The starting design was a 94-residue minibinder, modelled against 4a-hydroxytetrahydrobiopterin dehydratase from Alphaproteobacteria. Every structure and outcome described here was computed, and none was measured.

Target sequence: MEDGWREADGALLKSFRFRDFSEAFGFLARVALHAEKVDHHPEFTSVWNRVDFRLTSHDRGGVTERDHALAAAIDALDQRTSA

Starting binder sequence: SSRKERKAMVEKALKEAISKKHAMQLFWKTLIKRRQGEIADQKAEAAANGNSPAALGYIAGAEAISKVLKAILKSRTKYLKARIKEVKRQLAAV

Predicted structure:
Amino acid sequence: MEDGWREADGALLKSFRFRDFSEAFGFLARVALHAEKVDHHPEFTSVWNRVDFRLTSHDRGGVTERDHALAAAIDALDQRTSA
Amino acid sequence: SSRKERKAMVEKALKEAISKKHAMQLFWKTLIKRRQGEIADQKAEAAANGNSPAALGYIAGAEAISKVLKAILKSRTKYLKARIKEVKRQLAAV
């Protein structure tokens, strides 16, 4: 079973792919609200329906517990699948 | 704590505040840019299909959302700049 987040080059990396731009943007909006609440913002890029996240703590020079917490929160905000 | 220890603590707080402001700005700017790109695409598609009321309504809603995102970025930038100014004042007082 593949781990969803990959650690490389001092960051946690994961890509999400959605049906269309609307679904990707809605997901990003939920991430935005969480990021403001916890004052920890991911870096991301997007190609229409794909969002690539890069989580790192620039003030700490790498991955911290805050990045792992953010990764888990982002996964929870992805409402396309239920356990 | 000693003056040297307090200075180090405030210097760390300053670096953290600056880093967090930059990360916040990058996130919101990227989100706004992506929304603006989609609006441009939707405007081009609407024009090619005769500017139906439904398409124009979607575009108007998307532009209203874009305006809200820009206001959030502006407000958060103002707040974090003020926080950084406060920490710089604390550093000067050490």

The binder's first helix made most of the contacts. Its Phe27 and Leu31 lay against a hydrophobic surface that included target Phe25, Leu28, Val31, Ala32 and Phe44. Toward one end, binder Arg34 and Glu38 reached target Phe21; toward the other, binder Glu16 and Lys20 sat near target Asp59 and Arg66. From the second helix, Leu69 touched target Phe25 and Arg76 formed a salt bridge with target Glu36. Each binder mutant was made from, and compared with, the best design so far, called the reference.

The first change, E38Y, replaced the glutamate resting against target Phe21. The mutant ranked better and became the reference. Tyrosine kept that contact, and an aromatic ring probably suited the phenylalanine better than a carboxylate had. Elsewhere, binder Glu16 exchanged its contact with target Asp59 for a salt bridge to Arg66, and binder Lys20 settled against target Asp39.

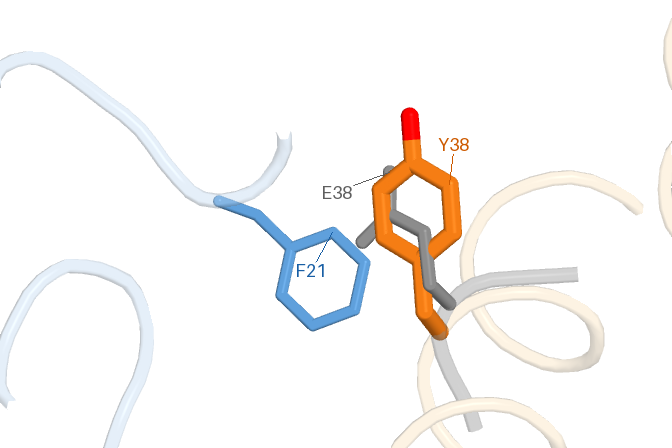
E38Y beside target Phe21, with the old side chain in gray, the new one in orange and target residues in blue. The close-ups each come from a single predicted structure, whose polar contacts are dashed; the description keeps to bonds found in a majority of the models.

K20E reversed the charge of that lysine, which hydrogen-bonded to the backbone of target Asp39 but also lay near the positive Arg66. The change was predicted to impair binding severely and was discarded. The mutant could not be placed reliably on the target. Repulsion from Asp39 may have outweighed any attraction to Arg66.

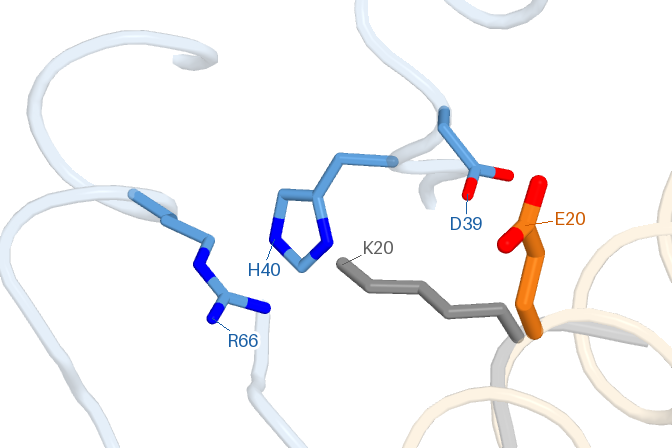
K20E laid onto the reference pose, with target Asp39, His40 and Arg66.

R34T shortened an arginine that touched target Phe21 and Ser46 and hydrogen-bonded to the serine's backbone. This mutant ranked far better and was carried forward. Threonine touched both residues without the hydrogen bond, so the contacts alone did not explain the gain. Perhaps a small, uncharged side chain fitted more easily between the binder helix and the target strand.

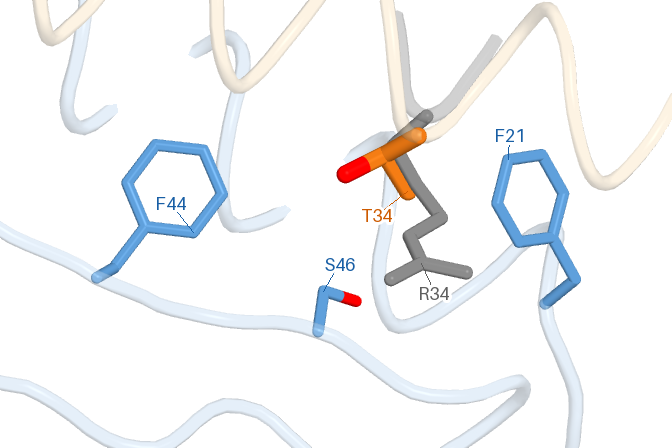
R34T with target Phe21, Phe44 and Ser46.

Y38L substituted leucine for the tyrosine, which by now met both Phe21 and Trp48 of the target. It ranked worse, and tyrosine stayed. Leucine reached only Phe21, suggesting that a broad ring served this aromatic patch better than a shorter, branched hydrocarbon.

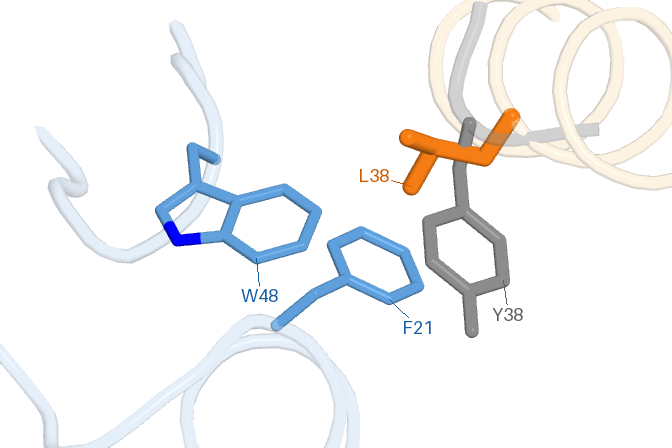
Y38L with target Phe21 and Trp48.

T30E+R35F altered two first-helix residues, the threonine lying against target Phe44 and the arginine against target Phe25. Predicted binding was about the same, and neither change was kept. Glutamate retained the Phe44 contact and the new phenylalanine touched both Phe21 and Phe25, while binder Leu69 lost contact with Phe25. Gains and losses may have cancelled, but the changes were not tested separately.

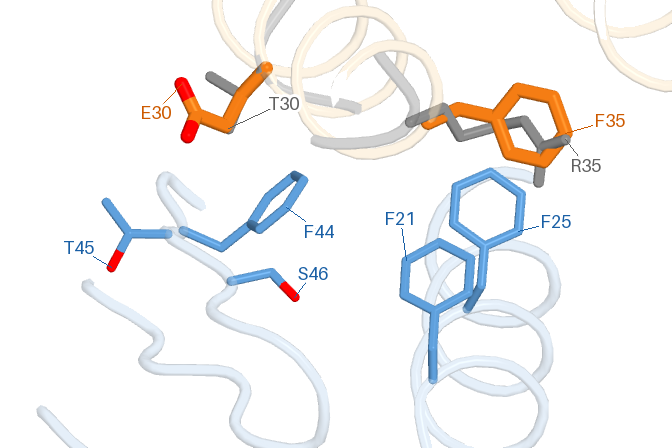
T30E+R35F with target Phe21, Phe25, Phe44, Thr45 and Ser46.

K20Q neutralized the lysine, which now hydrogen-bonded to target His40 as well as the Asp39 backbone. The change was predicted to impair binding, so lysine remained. Glutamine still touched Asp39 but made neither hydrogen bond, and the salt bridge from binder Glu16 to target Arg66 disappeared. Together with K20E, this suggested a preference for positive charge beside Asp39.

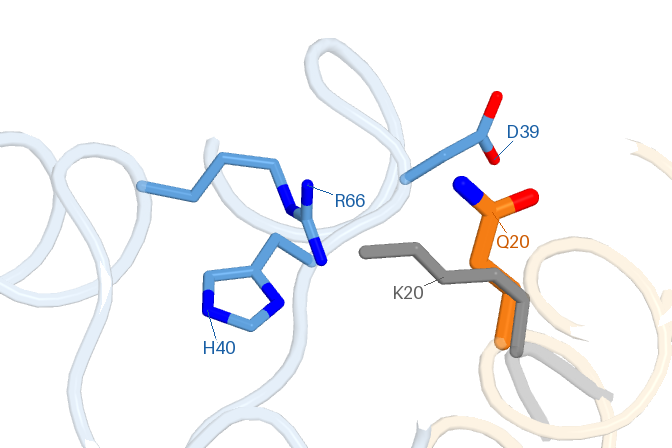
K20Q near target Asp39, His40 and Arg66.

L26N+L31Q placed amides in the middle of the first helix, where Leu26 touched target Glu43 and Leu31 nestled among target Phe25, Leu28 and Phe44. The mutant ranked far worse and was dropped. No dependable bound arrangement emerged. Burying a polar glutamine among hydrophobic residues was a plausible cause, although L26N could also have contributed.

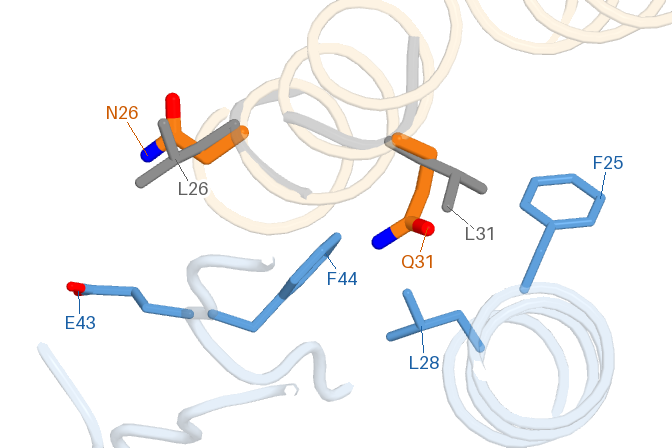
L26N+L31Q superimposed on the reference pose, with target Phe25, Leu28, Glu43 and Phe44.

S19D+V87I replaced a serine hydrogen-bonded to the backbone of target Asp59, along with a second-helix valine that had no steady target contact. The pair ranked worse and was set aside. Aspartate kept the hydrogen bond and also touched target His58, while isoleucine remained outside the interface. Binder Lys20 lost its packing against target Asp39 and its bond to His40. An added negative charge beside Asp59 may have been unfavorable, though its effect was not isolated.

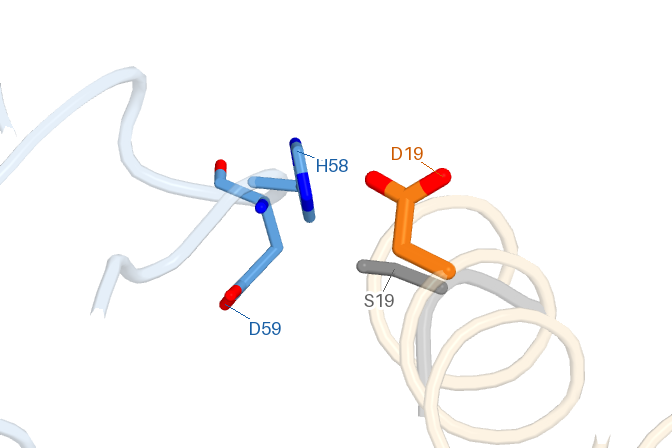
S19D with target His58 and Asp59.

In F27V+T34L, the outgoing phenylalanine had touched target Val31, Ala32, His41, Pro42 and Phe44, and the threonine had touched target Phe21 and Ser46. A large loss of binding was predicted, and the reference stood. The model gave no trustworthy placement. Valine was probably too small to fill the ring's space, and leucine may have crowded position 34; either could have accounted for the result.

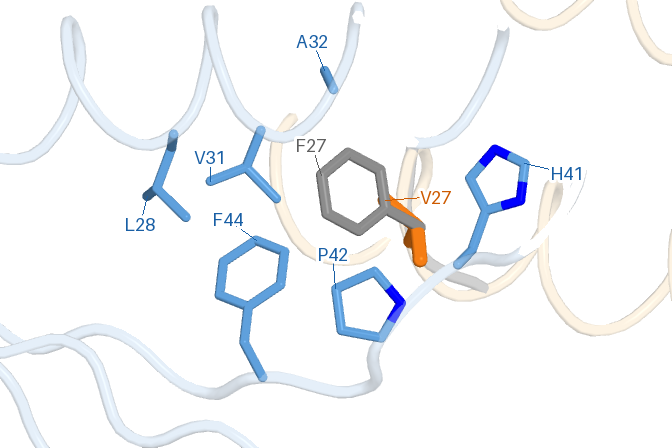
F27V laid onto the reference pose, with target Leu28, Val31, Ala32, His41, Pro42 and Phe44.

M24Q+W28L exchanged a methionine resting on target His41 and a tryptophan that lay against target Ala32 and Glu36, hydrogen-bonding to the latter. Ranking far worse, the mutant was rejected. Its position on the target was uncertain. Leucine has neither the flat surface nor the hydrogen-bond donor of an indole ring, which offered one explanation, but the loss of methionine packing may also have mattered.

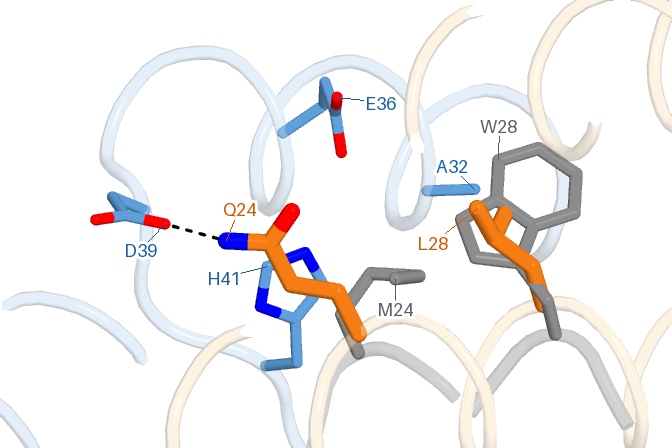
M24Q+W28L with target Ala32, Glu36, Asp39 and His41.

K20R returned to the lysine that bonded to target His40 and the Asp39 backbone. The ranking hardly moved, and lysine was retained. Arginine formed a salt bridge with Asp39 in place of those hydrogen bonds, while binder Glu16 lost its bridge to target Arg66. Across the substitutions at position 20, positive charge appeared to matter more than the exact bonds.

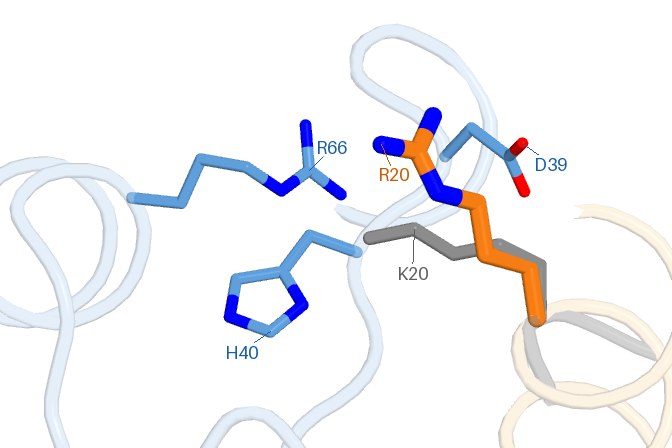
K20R beside target Asp39, His40 and Arg66.

R35L+L80H changed the arginine lying on target Phe25 and a second-helix leucine without a steady target contact. The combination was predicted to improve binding and became the reference. Binder Leu35 touched both Phe21 and Phe25 of the target, whereas His80 only grazed target Asp39. Hydrophobic packing at position 35 was a plausible source of the gain, but remained unproven: phenylalanine had reached the same rings without benefit when paired with T30E.

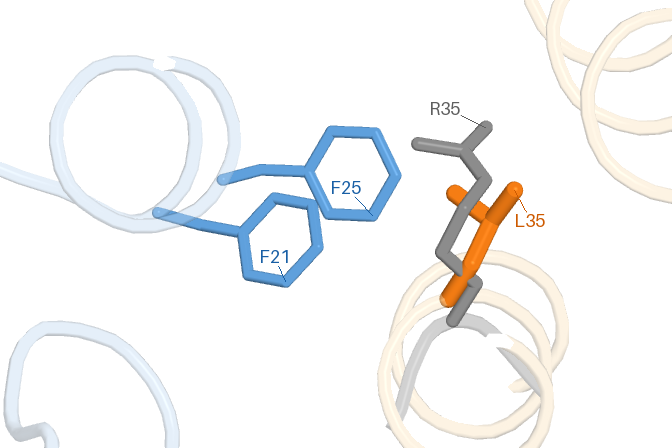
R35L with target Phe21 and Phe25.

K15E reversed the charge of a first-helix lysine touching target Asp59. The mutant ranked about level with the reference and was not adopted. Glutamate made only glancing contact with Asp59, so a side chain at this edge of the interface may have had room to avoid repulsion.

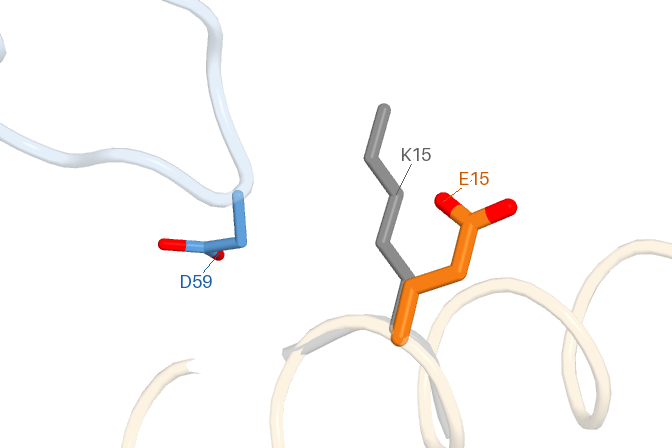
K15E beside target Asp59.

R83S removed a second-helix arginine that formed a salt bridge with target Asp39. Predicted binding was essentially unchanged, and arginine stayed. Serine made no lasting contact, and binder Lys20 lost its hydrogen bonds to target Asp39 and His40. These polar interactions apparently added little, perhaps because water competes well for such partners.

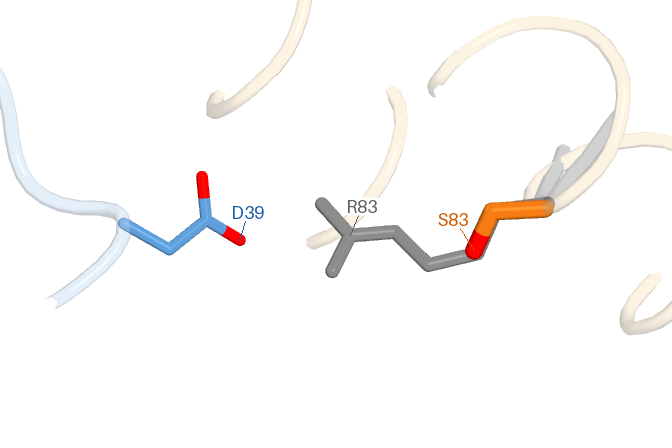
R83S with target Asp39.

Y38F+R83I replaced the same arginine and removed the hydroxyl from the tyrosine beside target Phe21. The two designs ranked about equally, leaving the reference in place. Phenylalanine touched target Phe21 and Trp48, isoleucine had no steady contact, and binder Lys20 traded its hydrogen bonds for a salt bridge to target Asp39. The ring therefore seemed to be the useful part of binder Tyr38.

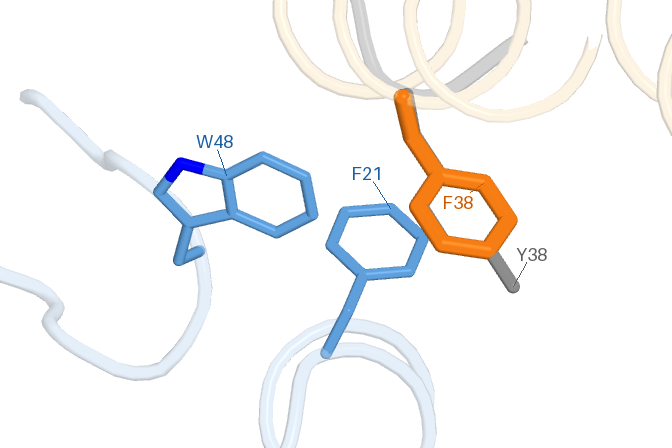
Y38F with target Phe21 and Trp48.

D41E lengthened a first-helix aspartate that leaned against Trp48 in a target loop. It made no appreciable difference to the ranking and was not kept. Glutamate preserved both the charge and the contact, which probably explained the tolerance.

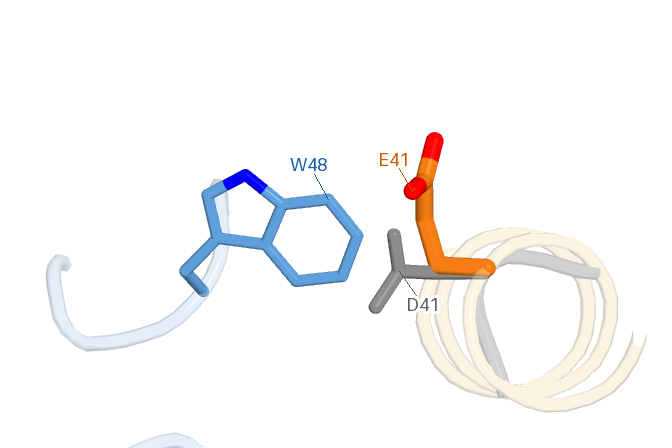
D41E beside target Trp48.

D41L put a hydrophobic residue in place of that aspartate next to target Trp48. Predicted binding again held steady, and aspartate remained. Leucine touched the same tryptophan, suggesting that this peripheral contact was insensitive to charge.

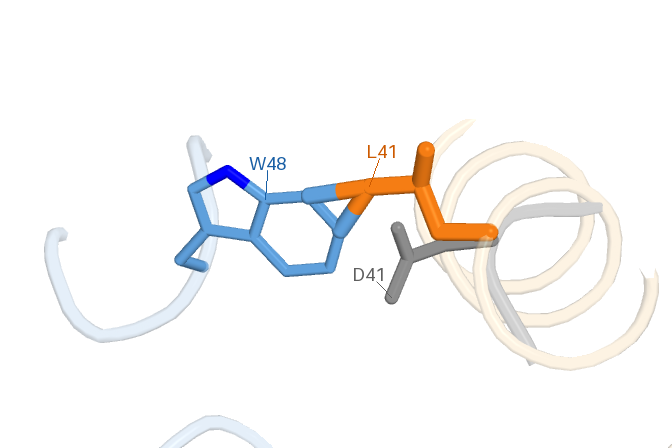
D41L beside target Trp48.

The best design overall carried E38Y+R34T+R35L+L80H. It ranked far better than the starting design, and its interface was predicted with confidence.

Final binder sequence: SSRKERKAMVEKALKEAISKKHAMQLFWKTLIKTLQGYIADQKAEAAANGNSPAALGYIAGAEAISKVLKAILKSRTKYHKARIKEVKRQLAAV

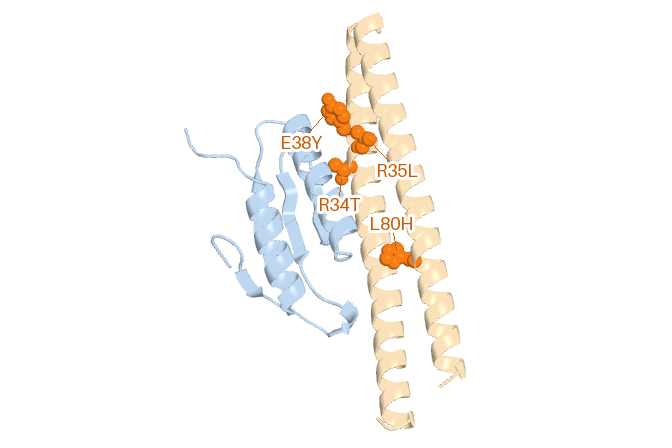
The final complex, with the target in pale blue, the binder in pale orange and side chains that differ from the start as orange spheres.

For this target, the predictions favored a helix presenting a continuous hydrophobic face. At its center, binder Phe27 and Leu31 covered the surface around target Phe44, flanked by binder Met24 and Leu26 and by Trp28, which hydrogen-bonded to target Glu36. Mutants that made these residues smaller or polar ranked far worse, although all carried paired changes. Around target Phe21, the preferred binder residues were a small, neutral threonine at 34 and an aromatic ring at 38, probably with leucine at 35.

At the polar end, the predictions favored lysine or arginine at binder position 20, facing target Asp39. They argued against a neutral or acidic residue there and, less certainly, against aspartate at 19. Charged residues beside target Phe21, as at the original positions 34 and 38, were also disfavored. Binder positions 15, 41 and 83 tolerated the changes tried, with little predicted effect on binding.